# Mutating a minibinder against a Bacillales DUF1257 protein

The starting design is a 79-residue minibinder that sits on a DUF1257 domain-containing protein from Bacillales.

Target sequence: MSHWRKFEADVLKDINKDLLAKAVKDLGVEMNESIKNIRNTWGNETVSAGLVKDGRPIALGFNFKNRNGKVELELSGDFFGTGLDERTFIDRLAQAYQKHNAIEKLEMQGWNIDEMNVNDKGEIVIEAYQWA

Starting design: MSEKMKKIREIVAFTLNEVLNSAPFDPENEELKKILRERISERLYLYGIYIERIEVDLSEKKDGKYARIILVEKPKENQ

Folding the sequences together gives this model.
């Protein structure tokens, strides 16, 4: 277990599993609750849901913990050979989760991106609006 | 649209909705503009998109509210 790690994020301490499933897909991964064991060369661990990347189970999984009626997420496993960045994955997952949560829970009178162009100076120019 | 540009679009749209819908819209609110610049920059950083400078310009007309965001990327080579 030389590379086995556990990760948490404050945003992921009260999760909805359907939104989580959407968030992992943003990162190119799928969650599978039928996968209850993850394994690398040195060991294995029982998990609540294993992760799948490019159609193949990887040695990463989620543990769901119930605390005061809230579902907390712990990411557990070994990033070696997965093609995922151990340093940023949990924060990117938390960010993706926040995005999907906002989309699903709020009736957004949303800001819309009208145009997105690169100007003559090489700068990215984004025009957005929210109609009255 | 490239995958990078799609990611920028998603993050900017999300951040605009998160920040601008959480407070009264005030084109002269420099703290609001600062929050936008900081969050957009931090979020893009996690995806390997490094921004040197962000300009935020807000305005309001009879037909709605407008935002112009200008992103200046850091040079990628020989940093």
């Amino acid at each position: 277990m030389s590379h086995w790690r556990k990760f948490e994020a404050d945003v992921l301490k009260d999760i909805n599993k359907d939104l989580l499933a959407k968030a992992v897909k943003d990162l190119g991964v799928e969650m599978n609750e039928s996968i209850k064991n993850i394994r690398n060369t040195w060991g294995n661990e029982t998990v609540s849901a294993g992760l799948v990347k490019d159609g193949r189970p990887i040695a990463l999984g989620f543990n769901f913990k119930n605390r005061n009626g809230k579902v907390e997420l712990e990411l557990s496993g070994d990033f070696f050979g997965t093609g995922l960045d151990e340093r940023t994955f949990i924060d990117r997952l938390a960010q993706a989760y926040q995005k999907h949560n906002a989309i699903e829970k709020l009736e957004m009178q949303g800001w819309n991106i009208d145009e997105m162009n690169v100007n003559d100076k090489g700068e990215i120019v984004i025009e957005a609006y929210q109609w009255a | 649209m490239s995958e990078k540009m799609k990611k920028i679009r998603e993050i900017v749209a999300f951040t605009l909705n998160e920040v601008l819908n959480s407070a009264p819209f005030d084109p002269e609110n420099e703290e609001l503009k600062k929050i936008l610049r900081e969050r957009i920059s931090e979020r893009l950083y996690l995806y390997g998109i490094y921004i040197e400078r962000i300009e935020v310009d807000l305005s309001e007309k009879k037909d709605g509210k407008y935002a112009r965001i200008i992103l200046v990327e850091k040079p990628k080579e020989n940093q």

The binder's second strand pairs through backbone hydrogen bonds with the target strand running from Ile124 to Gln130. Its first helix lies across target Trp111, Ile113 and Met116 and the helical residues Gln98, Lys99 and Ala102, while its second touches the target near Asp91.

All structures and effects here come from a prediction model, not from measurement, and real binding may differ. Each variant is compared with the baseline, the best design so far.

## Glutamate 10 to glutamine, leucine 46 to tryptophan

Gln10 and Trp46 likely make a poorer binder than the baseline. In the first helix, the neutral amide gives up Glu10's salt bridge to target Lys99. In the second, Leu46 rests on target Thr88 and Asp91, whereas tryptophan finds no steady partner.

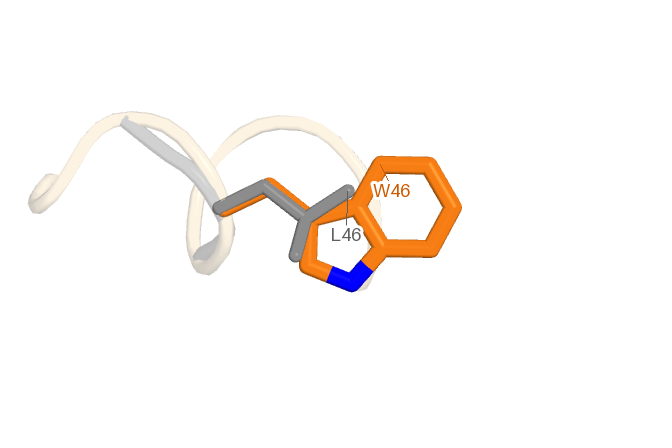
Leucine 46 to tryptophan, with the old binder laid onto the new pose, the old side chain gray and the new orange; target residues, blue elsewhere, are too distant to draw. Throughout, dashed lines are the polar contacts of just the one model drawn; some don't hold up in repeat predictions, and the text doesn't count them.

## Methionine 5 to asparagine, arginine 9 to tyrosine

Once Asn5 and Tyr9 enter the first helix, predicted binding weakens. The short, polar asparagine keeps target Met116 but loses Ile124. Tyrosine still covers target Ile113 and Met116, without arginine's hydrogen bond to the Ile113 backbone.

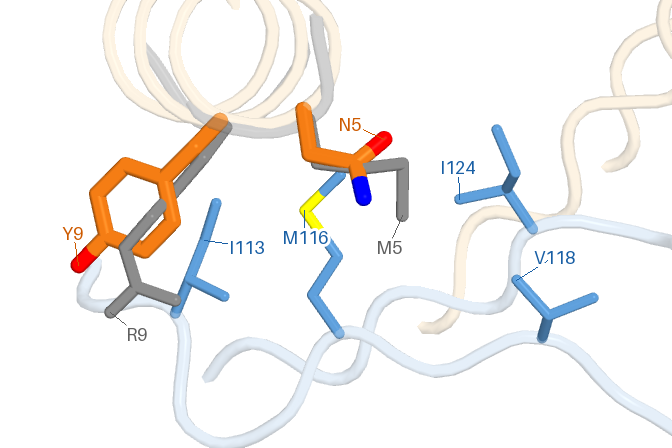
Methionine 5 to asparagine and arginine 9 to tyrosine, with target Ile113, Met116, Val118 and Ile124.

## Valine 12 to phenylalanine, leucine 71 to valine

The Phe12 and Val71 variant should bind about as well as the baseline, which is retained. The ring extends position 12's reach from target Ile126 to Ala128, and Val71 preserves the backbone pairing with target Ile124. Neighbouring contacts are both gained and lost.

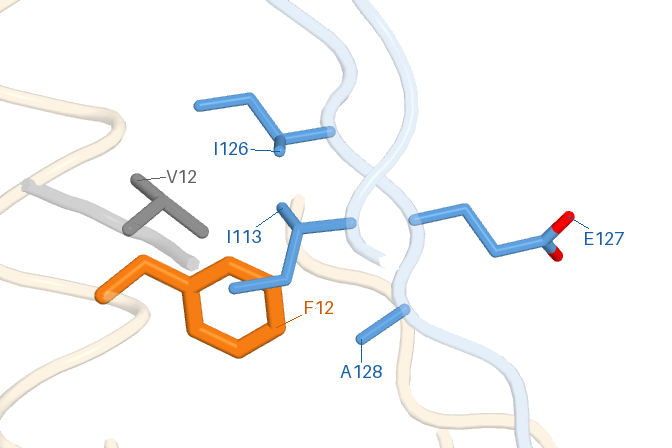
Valine 12 to phenylalanine, with target Ile113, Ile126, Glu127 and Ala128.

## Leucine 16 to phenylalanine, lysine 62 to arginine

Phe16 and Arg62 likely give a poorer binder. The helical phenylalanine retains target Trp111 and adds Ala128, while loop position 62 only grazes target Ala132 with either side chain. These contacts do not explain the decline.

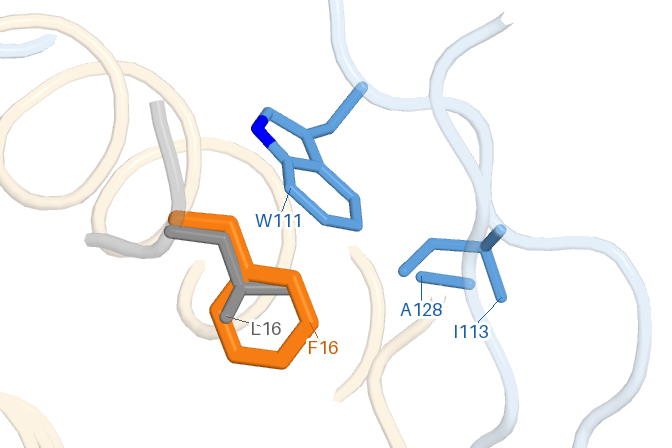
Leucine 16 to phenylalanine, with target Trp111, Ile113 and Ala128.

## Aspartate 63 to isoleucine, alanine 67 to tyrosine

With Ile63 and Tyr67, the binder is predicted to weaken, and its placement becomes uncertain. In the baseline, Asp63 meets target Trp131 and Ala132, and Ala67 pairs with Ala128 beside Trp111. Tyrosine may be too bulky there, though either mutation could be responsible.

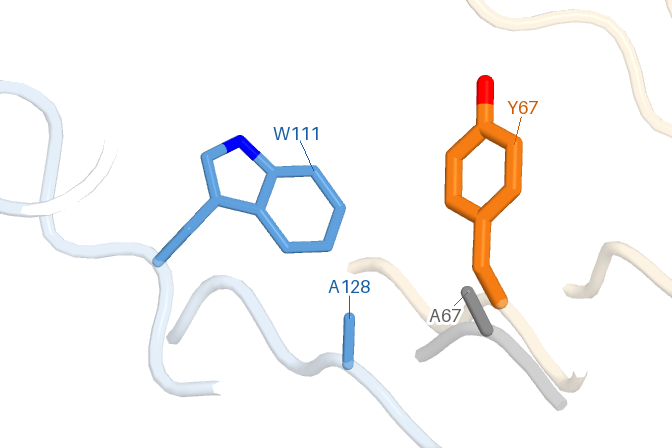
Alanine 67 to tyrosine, with target Trp111 and Ala128.

## Arginine 9 to tyrosine, tyrosine 66 to arginine

The Tyr9 and Arg66 variant should bind more tightly, and becomes the baseline. Tyr9 again trades a backbone hydrogen bond for a ring against target Ile113 and Met116. On the strand, Arg66 keeps the contact with target Tyr129 and adds a hydrogen bond to it. Tyr9 appears in both outcomes, suggesting that Asn5 hurt earlier, Arg66 helps here, or both.

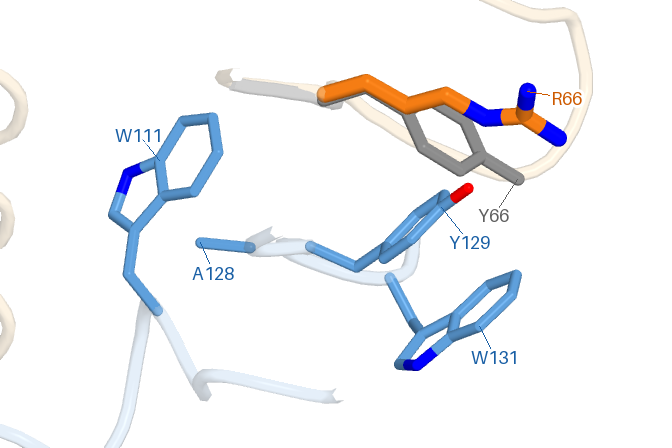
Tyrosine 66 to arginine, with target Trp111, Ala128, Tyr129 and Trp131.

## Phenylalanine 14 to isoleucine, alanine 67 to leucine

Ile14 and Leu67 likely make a better binder, and both are carried forward. Isoleucine keeps target Gln98 and Lys99 but releases Ala102 and Met108; leucine retains alanine's contacts with target Trp111 and Ala128. Binder Met1, Lys7 and Ile8 gain partners, so the first helix may settle more favorably.

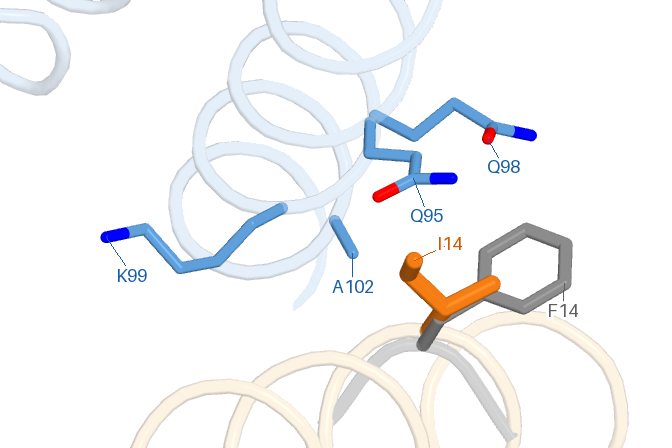
Phenylalanine 14 to isoleucine, with the old binder laid onto the new pose, near target Gln95, Gln98, Lys99 and Ala102.

## Lysine 6 to arginine, lysine 7 to arginine

Once Arg6 and Arg7 are introduced, predicted binding tightens, giving a new baseline. Arg7 keeps lysine's hydrogen bond to target Gln95, while its broad guanidinium group adds a salt bridge to Asp91. Both arginines approach the like charge of target Arg92, a cost that the bridge, and binder Glu3's new contact with Arg92, may outweigh.

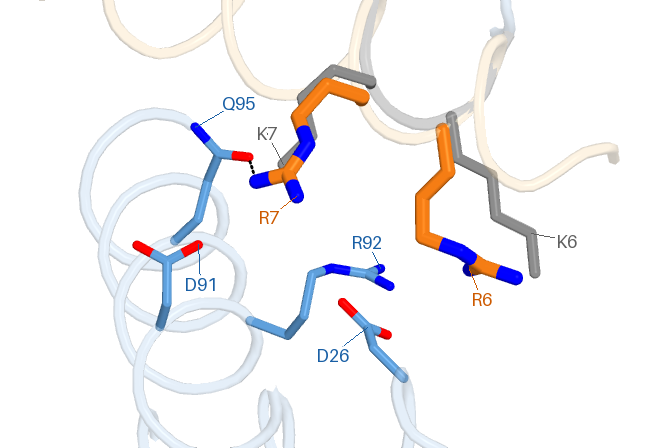
Lysines 6 and 7 to arginine, with target Asp26, Asp91, Arg92 and Gln95.

## Tyrosine 9 to arginine, alanine 13 to leucine

The Arg9 and Leu13 variant should bind less tightly. By now Tyr9 touches target Lys99, Ile113, Met116 and Ile126 and hydrogen-bonds to the Asp114 backbone. Arginine keeps only Met116 and brings positive charge near Lys99. Leu13 reaches target Ile103 and Ile113, which alanine only skims, but Arg7's salt bridge disappears.

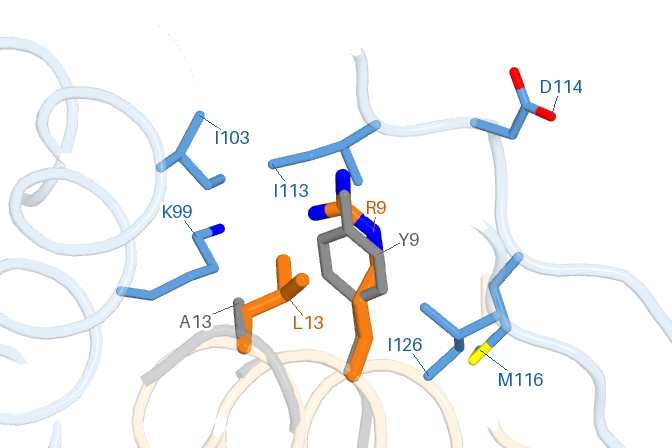
Tyrosine 9 to arginine and alanine 13 to leucine, with target Lys99, Ile103, Ile113, Asp114, Met116 and Ile126.

## Isoleucine 14 to phenylalanine, leucine 67 to alanine

Restoring Phe14 and Ala67 likely makes a much poorer binder. They regain target Ala102 and Trp111 respectively, but the binder shifts, and its Met1 and Glu3 lose target Met116 and Arg92. The Ile14 and Leu67 pair thus seems to matter through the way it seats the binder.

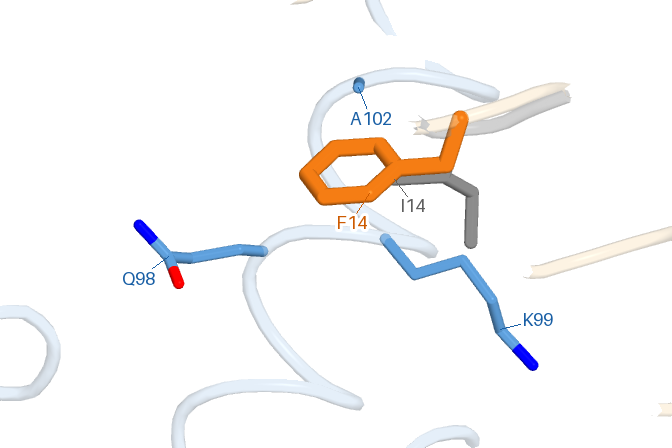
Isoleucine 14 to phenylalanine, with the old binder laid onto the new pose, near target Gln98, Lys99 and Ala102.

## Lysine 65 to arginine, valine 72 to alanine

With Arg65 and Ala72 in the strand, predicted binding is neither tighter nor weaker, and the baseline stands. Arginine preserves lysine's contacts with target Trp111 and Gln130 and adds a hydrogen bond to the latter, while alanine nearly loses target Glu123. The effects may be small or may cancel.

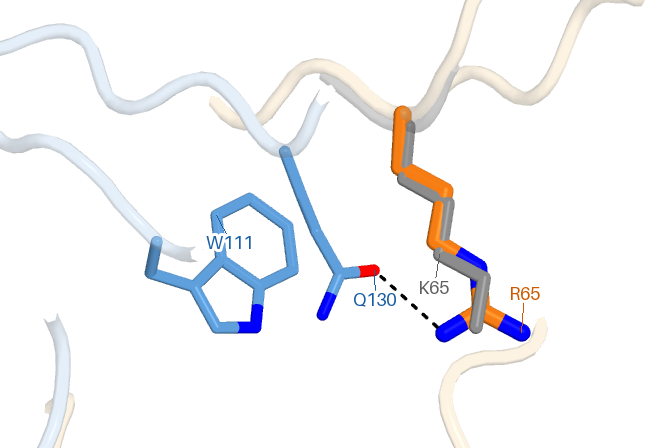
Lysine 65 to arginine, with target Trp111 and Gln130.

## Tyrosine 9 to lysine, asparagine 17 to glutamate

The Lys9 and Glu17 variant should bind far less tightly. Lysine forms a salt bridge with target Glu115 but keeps only Met116 of the ring's partners. Glu17 adds target Lys105 to asparagine's Ala102 and Leu106. A flexible, charged chain probably replaces the ring poorly on this largely hydrophobic patch.

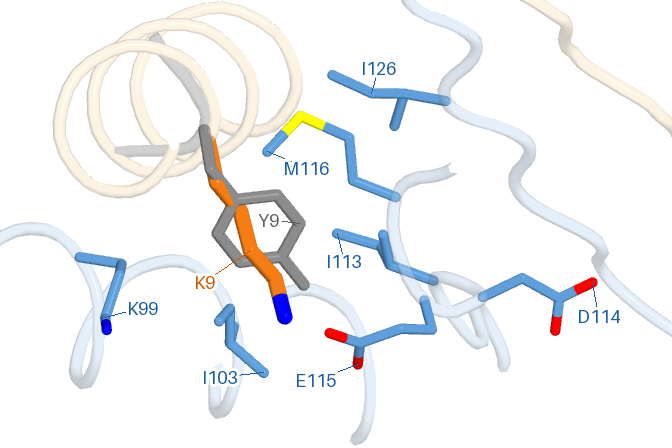
Tyrosine 9 to lysine, with target Lys99, Ile103, Ile113, Asp114, Glu115, Met116 and Ile126.

## Glutamate 10 to lysine, lysine 65 to arginine

Lys10 and Arg65 likely yield a much poorer binder. Lysine removes a like-charge approach to target Asp26 and hydrogen-bonds to Gln95 and Gln98, yet Arg7's bridge is lost. Arg65 behaves as it did when tolerated earlier, so suspicion falls on Lys10, perhaps for its positive charge beside target Lys99.

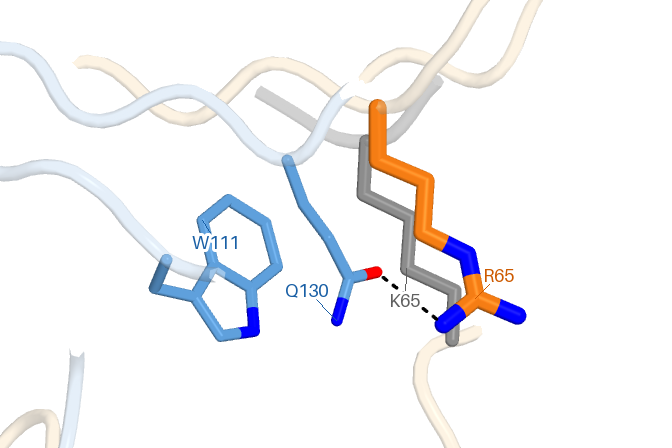
Lysine 65 to arginine, with target Trp111 and Gln130.

## Glutamate 10 to tyrosine, lysine 65 to phenylalanine

Once Tyr10 and Phe65 are introduced, predicted binding weakens greatly. Tyrosine hydrogen-bonds to target Asp26 and adds Ala96, but binder Glu3 and Arg7 lose target Arg92 and Asp91. Phe65 keeps its backbone pairing while forfeiting lysine's side-chain contacts with target Trp111 and Gln130.

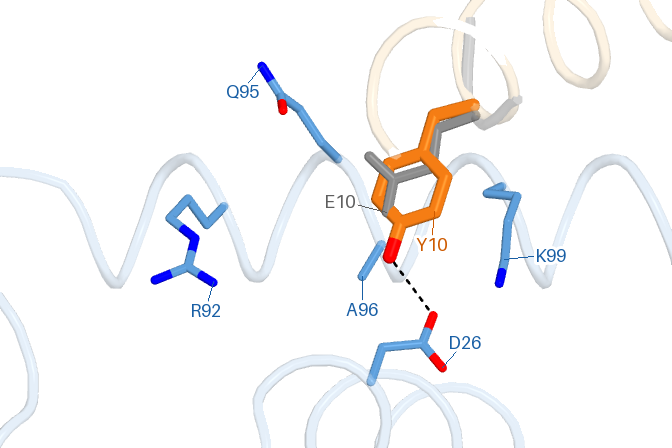
Glutamate 10 to tyrosine, with target Asp26, Arg92, Gln95, Ala96 and Lys99.

## Alanine 13 to lysine, leucine 67 to alanine

The Lys13 and Ala67 variant should bind far less tightly. Lysine reaches target Asn112 and Ile113 from a largely hydrophobic site that may suit its charge poorly. Ala67 again touches target Trp111, and binder Met1 and Glu3 again lose their partners, hinting that Leu67 helps position the helix.

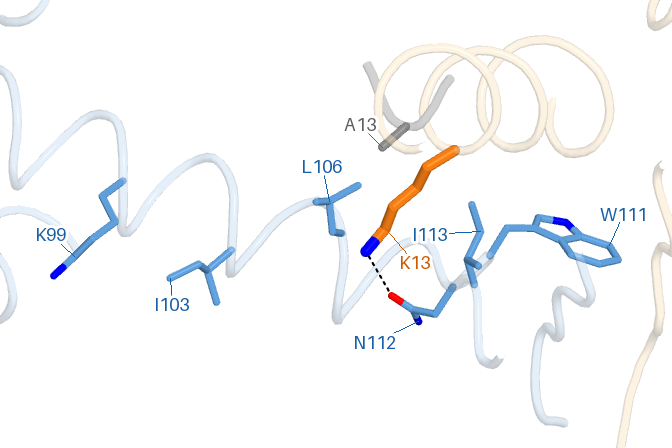
Alanine 13 to lysine, with target Lys99, Ile103, Leu106, Trp111, Asn112 and Ile113.

## Arginine 6 to serine, isoleucine 69 to tyrosine

Ser6 and Tyr69 likely make a much poorer binder. Serine withdraws from target Arg92, and tyrosine keeps the backbone pairing with target Ile126. Neither change explains the decline directly, although binder Glu3, Arg7 and Ile8 all lose contacts.

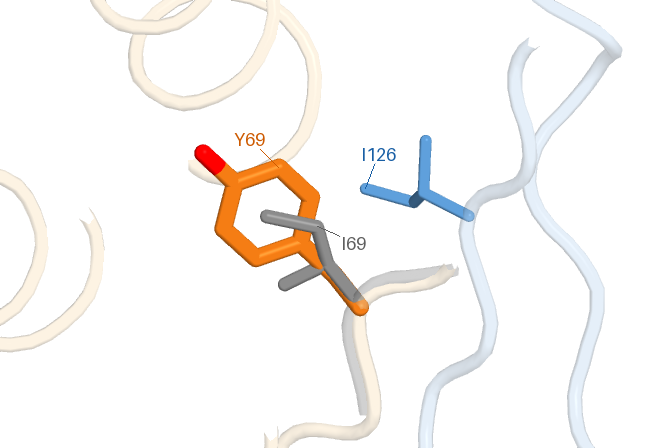
Isoleucine 69 to tyrosine, with target Ile126.

## Arginine 7 to lysine, leucine 71 to glutamine

With Lys7 and Gln71, predicted binding weakens. Lysine loses target Asp91 and Gln95 yet remains near the positive Arg92. The polar glutamine still pairs with the backbone of target Ile124 but gives up leucine's hydrophobic contact with it.

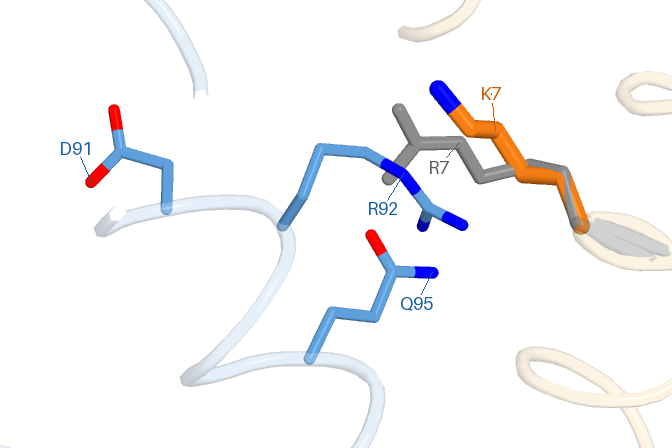
Arginine 7 to lysine, with target Asp91, Arg92 and Gln95.

## The resulting design

The best design carries Arg6, Arg7, Tyr9, Ile14, Arg66 and Leu67. It is predicted to bind far better than the starting design, with a confidently modelled interface.

Final design: MSEKMRRIYEIVAITLNEVLNSAPFDPENEELKKILRERISERLYLYGIYIERIEVDLSEKKDGKRLRIILVEKPKENQ

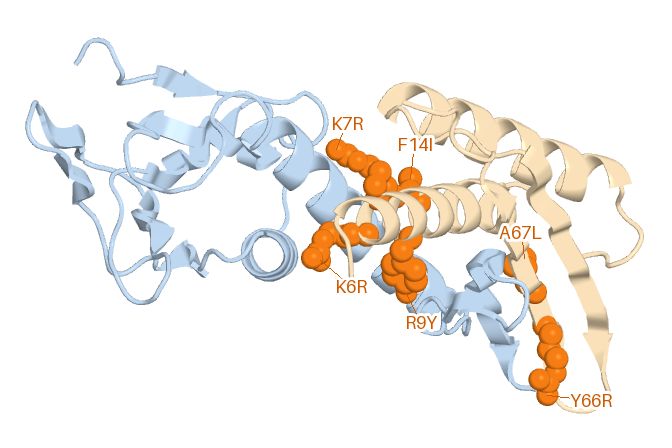
The final complex, with the target pale blue, the binder pale orange and the changed side chains as orange spheres.

## What the target wants

Because the mutations come in pairs, individual preferences remain inferences. The predictions favor a strand paired along target Ile124 to Gln130, with arginine at binder position 66, lysine or arginine at 65, and aliphatic side chains at 67, 69 and 71, notably leucine at 67.

In the first helix, they favor Met5 and an aromatic Tyr9 over the hydrophobic patch around target Met116, a small Ala13, and Ile14 against target Gln98 and Lys99. Glu3 and Arg7 complement target Arg92 and Asp91, with Arg6 and Glu10 best retained despite nearby like charges.

They disfavor, in the combinations tried, positive charge at binder positions 9, 10 and 13, and aromatic rings at 10, 65, 67 and 69. A new local contact seldom appears worthwhile when the start of the helix loses its hold on the target.